Student: The target is a bacterial nuclear transport factor 2 family protein: MMQSNKEIAVSFLKDVSSGNVFEAYEKYASIEFKHHNLYYKGDLISLRNGMYESQQNFPHKILEVKQIIAEGDTVMTHSHVKLKQDDLGFILAHIFKIKDGKIIELWDFGQVIIENSPNENGPF

The starting nanobody is: EVQLQESGGGLVQAGGSLRLSCAASGSISSNNIRGWYRQAPGKQREVVAVIASNGSTYYVDSVKGRFTISRDNAKNTVYLQMNSLKPEDTAVYYCNVGPYYGFKPKEWGKGTLVTVSS

Tutor: All structures and binding effects here are computed predictions, not measurements.

Student: Numbering sequentially along each chain, the first variant makes P99→Q and G102→Y in the binder's CDR3. P99 rests on target Y39, and the G102 backbone hydrogen-bonds to target Y40. Would it bind less well than the starting design?

Tutor: No, it is predicted to bind far better, and becomes the reference. Q99 stays on target Y39 and adds a hydrogen bond to it. Y102 reaches target L47, M51 and L92 and hydrogen-bonds to H94 and D108, while its backbone bonds to target S54. Tyrosine probably fills a partly greasy, partly polar space that glycine leaves empty, though either edit may contribute.

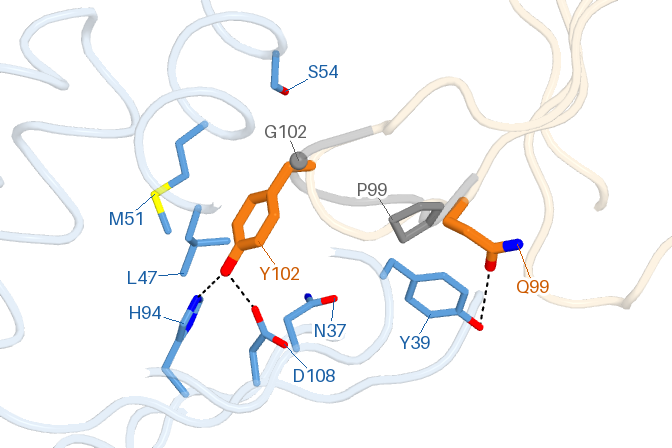
P99→Q and G102→Y near target Y39, M51, H94 and D108, with old side chains gray, new ones orange and target residues blue. These views use one predicted model apiece and draw its polar contacts as dashes; the discussion ignores those that don't recur across predictions.

Student: N31 in CDR1 touches target V112, and K106 in CDR3 only grazes target Y39. In what direction, if any, would N31→D with K106→L move binding?

Tutor: Upward, by prediction, so both edits carry forward. D31 still touches target V112, while L106 settles against Y39. Elsewhere, binder D61 gains a hydrogen bond to target H60. Leucine plausibly suits the aromatic ring better than a flexible, charged lysine, but its effect isn't isolated.

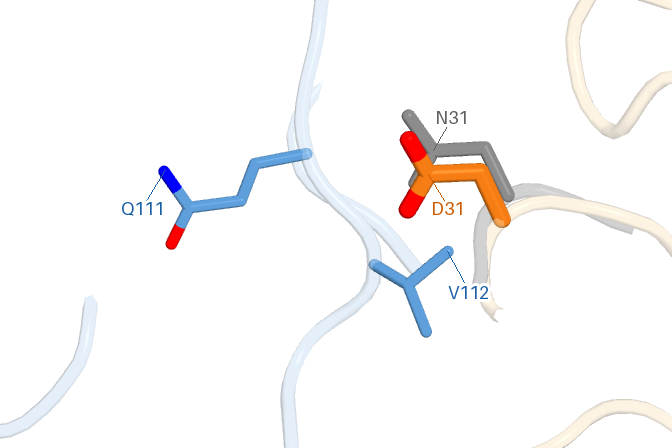
N31→D beside target Q111 and V112.

Student: Binder Y58 in CDR2 lies against target F58, H60 and L83, while binder Y102 contacts target L47, M51, S54, H94 and D108. What is the impact of Y58→F with Y102→H?

Tutor: Predicted binding strength is about the same, and the reference stays. The new phenylalanine keeps the same neighbours, suggesting that the hydroxyl is dispensable. H102 gives up target L47, M51 and H94 but hydrogen-bonds to N37 and D108, so a smaller polar ring may serve here.

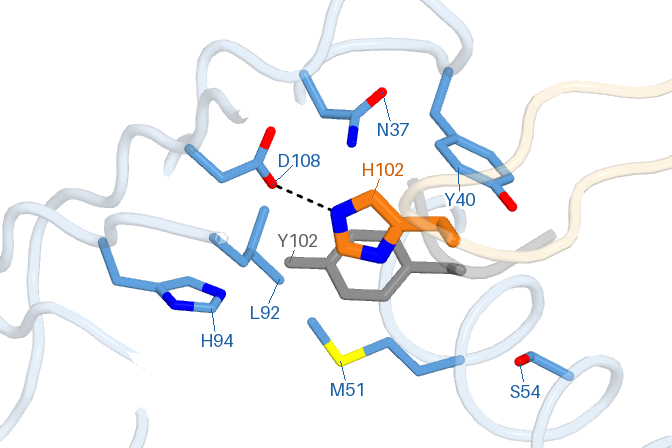
Y102→H among target N37, M51, H94 and D108.

Student: Y101 in CDR3 touches target Y39, L92 and F109 and bonds to the G110 backbone. Binder Y102 has its hydrogen bonds to target H94 and D108. Is the variant with Y101→A and Y102→F predicted to be the better binder?

Tutor: No, it is predicted to be far worse. Its placement on the target is too uncertain to describe new contacts. Alanine removes a ring and phenylalanine removes a hydrogen-bonding hydroxyl, and either loss, or both, could be responsible.

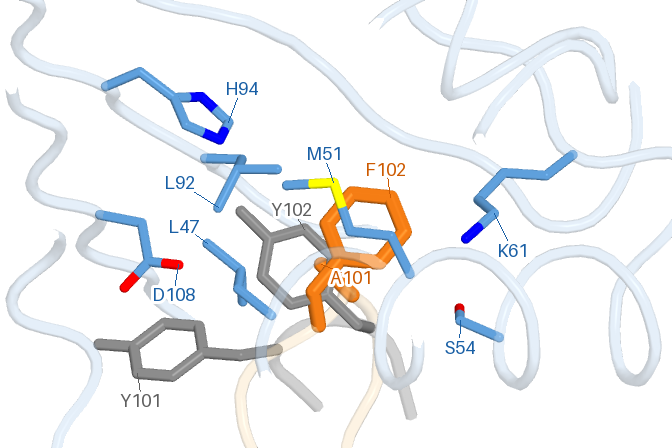
Y101→A and Y102→F with target L47, L92, H94 and D108.

Student: F103 in CDR3 sits among target F58, K61, L83 and F90. Would the F103→G variant bind less well than the reference?

Tutor: Yes, much less well in the predictions. Glycine makes only glancing contact with target F58. Removing the side chain probably leaves a gap in this largely hydrophobic patch, and may also loosen the loop.

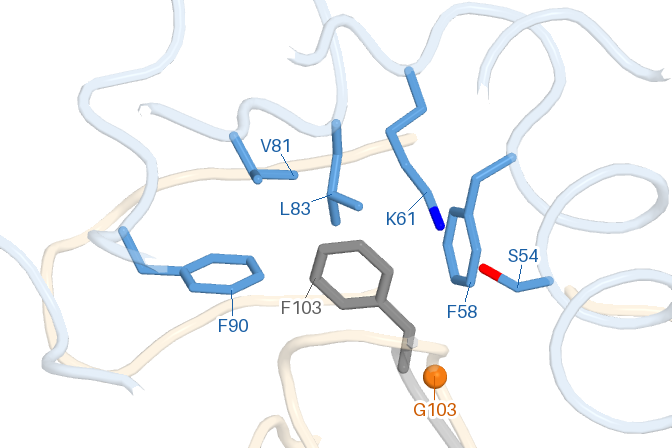
F103→G among target F58, K61, L83 and F90.

Student: Y100 in CDR3 lies along target F90, G110, Q111 and V112, bonding to the backbone there. Which way would binding move with Y100→D plus Y58→F, at the ring beside target F58, H60 and L83?

Tutor: Sharply downward, as modelled. D100 finds no lasting contact, and the phenylalanine keeps target F58 and L83 but loses H60. Since Y58→F is tolerated in the earlier pairing, suspicion falls on aspartate, which is short, charged and poorly suited to covering nonpolar surface.

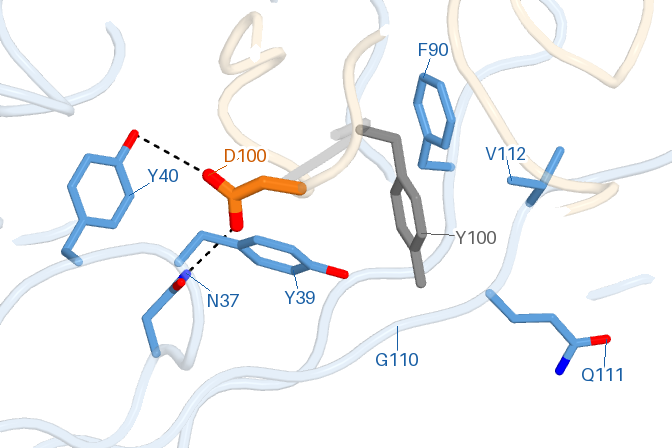
Y100→D near target F90, G110, Q111 and V112.

Student: Back at binder F103, against target F58, K61, L83 and F90, what does F103→L do to binding strength?

Tutor: Computed binding strength increases, making this the reference. L103 keeps target F58 and L83 but no longer reaches K61 or F90. Its neighbours adjust: binder Y101 gains target F90 and Q111, and binder Y100 trades target G110 for G89. A smaller hydrophobic side chain may fill the patch while leaving those tyrosines room to settle.

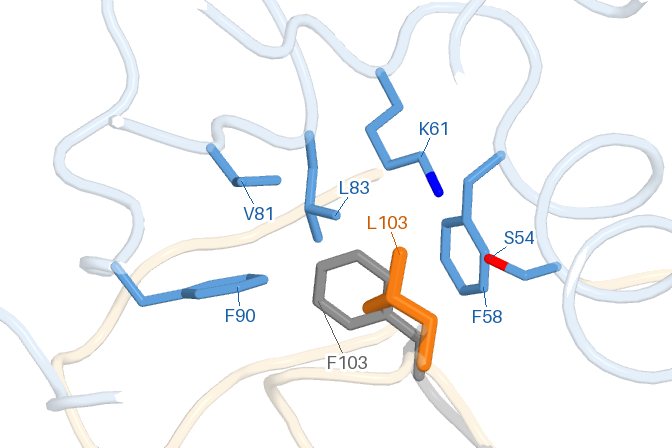
F103→L among target F58, K61, L83 and F90.

Student: Binder Y100 now rests on target G89, F90 and V112. Is the Y100→F variant predicted to bind better?

Tutor: No, it is predicted to be comparable, so tyrosine stays. F100 covers target F90, G110, Q111 and V112. That suggests the ring matters more here than the hydroxyl.

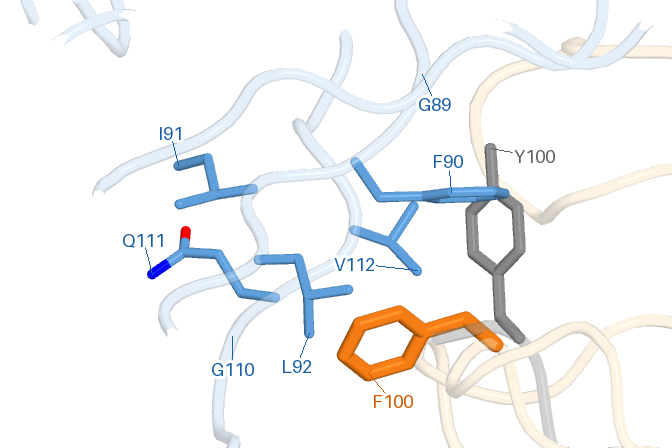
Y100→F beside target G89, F90, G110 and V112.

Student: Binder L103 touches target F58 and L83. Would the L103→I variant bind less well?

Tutor: Yes, it is expected to bind less well. I103 touches the same residues, so the contacts don't explain the drop. Isoleucine branches closer to the backbone, which might fit this loop less comfortably.

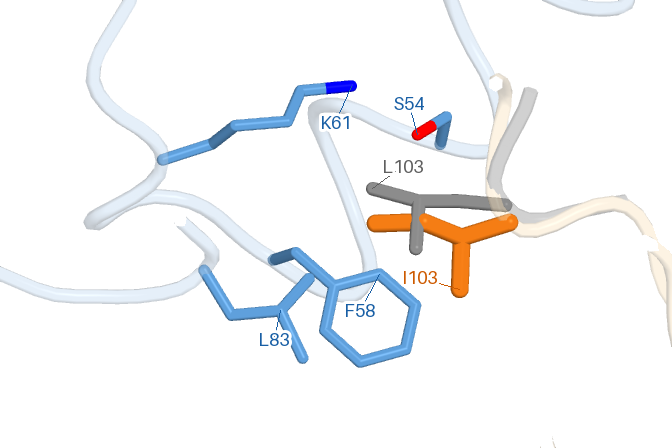
L103→I next to target F58 and L83.

Student: Binder Y58 leans on target F58, H60 and L83. In what direction, if any, would Y58→E move binding?

Tutor: Far downward in the predictions. E58 touches target L83 and K84 but loses F58 and H60. The binder shifts, and its Y101 loses a hydrogen bond to the target V112 backbone. A carboxylate apparently cannot replace the ring's packing, even with a lysine nearby.

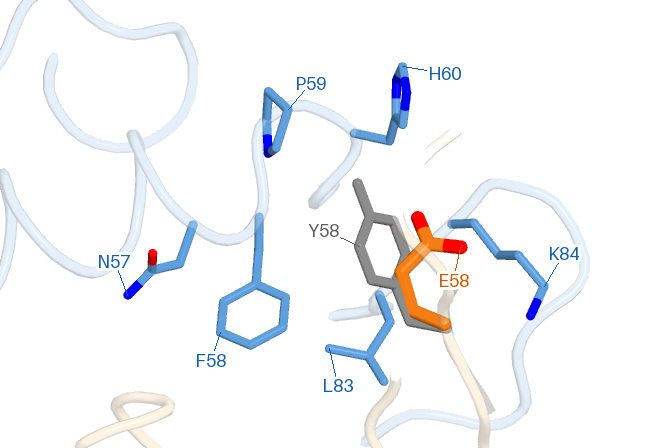
Y58→E near target F58, H60, L83 and K84.

Student: N54 in CDR2 touches target L88 and V112 and bonds to the backbones of G89 and I113. Binder Y101 covers target F90 and G110 through V112. How do N54→K and Y101→R affect binding?

Tutor: Predicted binding strength falls steeply. K54 loses those hydrogen bonds and touches only target I114. R101 keeps target F90 and G110 but loses Q111 and V112, including the backbone bond. Long, charged side chains probably fit these close contacts poorly, though the blame can't be divided.

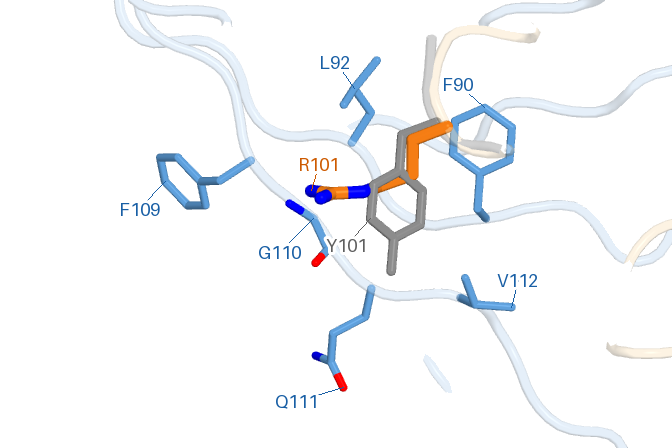
Y101→R beside target F90, G110, Q111 and V112.

Student: Binder L106 rests against target Y39. Is the L106→I variant predicted to be the better binder?

Tutor: No, the prediction is about equal, and leucine stays. I106 also lies against target Y39. This contact seems less particular about branching than binder position 103.

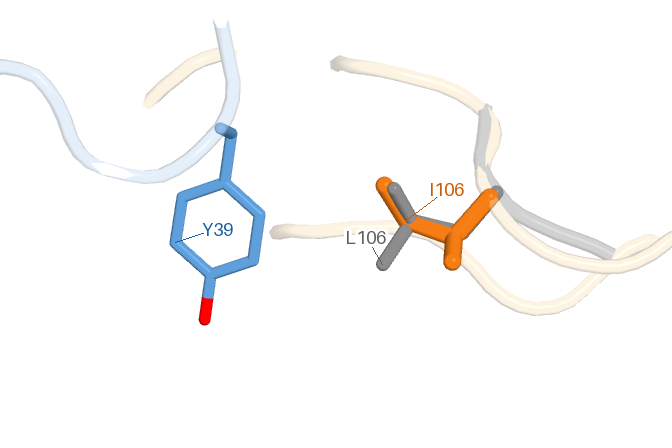
L106→I beside target Y39.

Student: The backbone of T57 in CDR2 hydrogen-bonds to target K84, and binder L103 touches target F58 and L83. Would T57→Y with L103→Y bind less well than the reference?

Tutor: Yes, modelled binding is weaker. Y57 keeps the backbone bond and adds packing against target K84. Y103 reaches target K61 and F90 as well as F58 and L83, while binder Y101 loses target F90 and Q111. That reverses part of the adjustment seen with leucine, so a ring at 103 may crowd its neighbours, although T57→Y could also contribute.

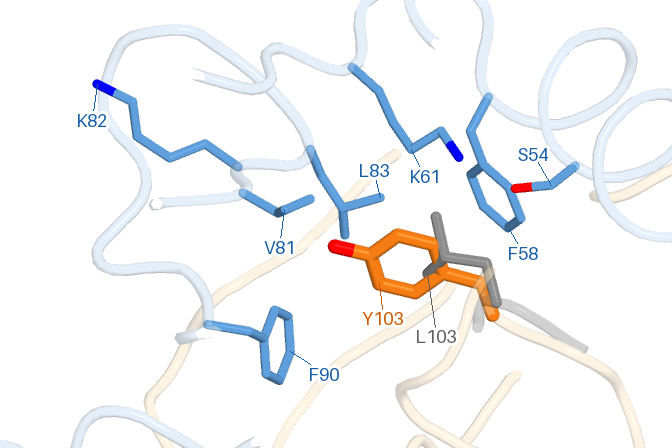
L103→Y among target F58, K61, L83 and F90.

Student: In CDR1, S30 and D31 now only brush target V112. Which way, if any, would S30→G with D31→Y move binding?

Tutor: Predicted binding stays roughly put, and the reference is unchanged. Neither new residue holds a steady contact with the target. These positions probably lie at the rim, where even a large ring finds little to grip.

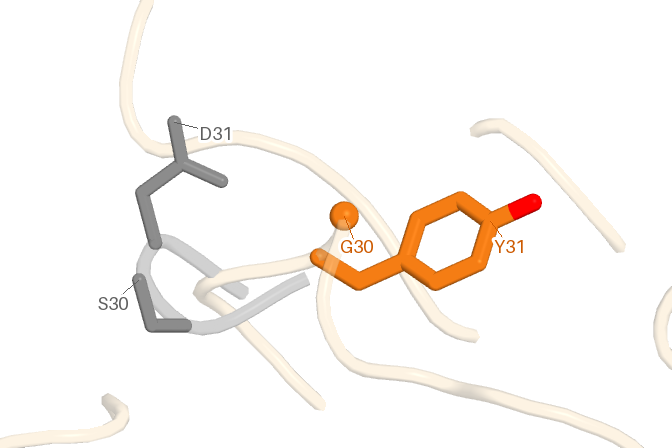
S30→G and D31→Y, with the old binder laid onto the new pose and no target residue close enough to draw.

Student: Binder Q99 touches target Y39, and binder Y100 covers target G89, F90 and V112. What is the impact of Q99→A with Y100→G?

Tutor: Computed binding strength decreases greatly. A99 still touches target Y39, but G100 loses the tyrosine's contacts and merely skims Y39. The missing ring is the likely cause, consistent with the aspartate and phenylalanine variants, though Q99→A may share the cost.

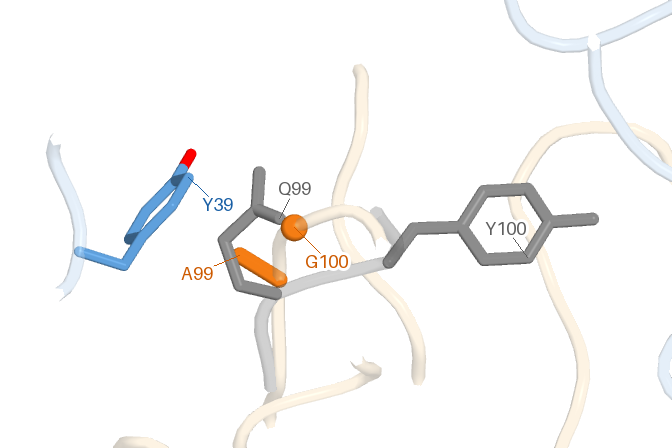
Q99→A and Y100→G near target Y39, with the old binder laid onto the new pose.

Student: Which design comes out best overall?

Tutor: The one carrying N31→D, P99→Q, G102→Y, F103→L and K106→L. It is predicted to bind far better than the start, with a confidently modelled interface. Its sequence is: EVQLQESGGGLVQAGGSLRLSCAASGSISSDNIRGWYRQAPGKQREVVAVIASNGSTYYVDSVKGRFTISRDNAKNTVYLQMNSLKPEDTAVYYCNVGQYYYLKPLEWGKGTLVTVSS

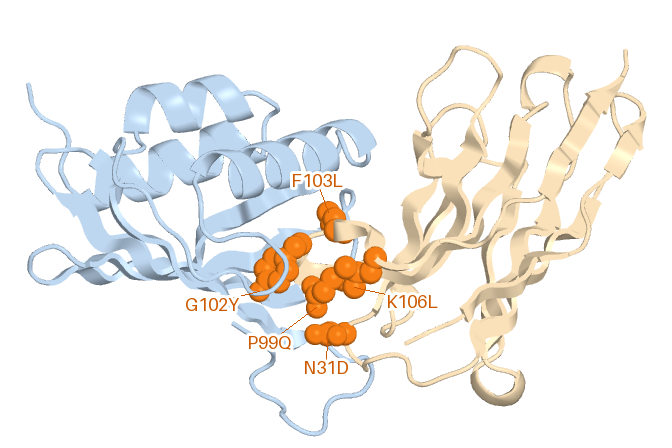
The whole final complex, with the target pale blue, the binder pale orange and the side chains that differ from the start as orange spheres.

Student: So what does this target want from a binder?

Tutor: The predictions favor an aromatic stretch in CDR3. Binder 100 takes tyrosine or phenylalanine and, with Y101, covers the target surface around F90 and V112. At binder 102 they favor a ring that can hydrogen-bond to target D108: tyrosine, or possibly histidine. Leucine does best at 103, against target F58 and L83, while either leucine or isoleucine at 106 joins binder Q99 on target Y39.

In CDR2, they favor an aromatic ring at 58 against target F58 and L83, and probably keeping binder N54 for its bonds to the target backbone. Binder 30 and 31 appear tolerant.

They argue against glycine or isoleucine at binder 103 and glutamate at 58. Paired edits also warn, less directly, against removing the rings at 100 or 101, putting tyrosine at 103, or placing long, positively charged side chains at 54 and 101.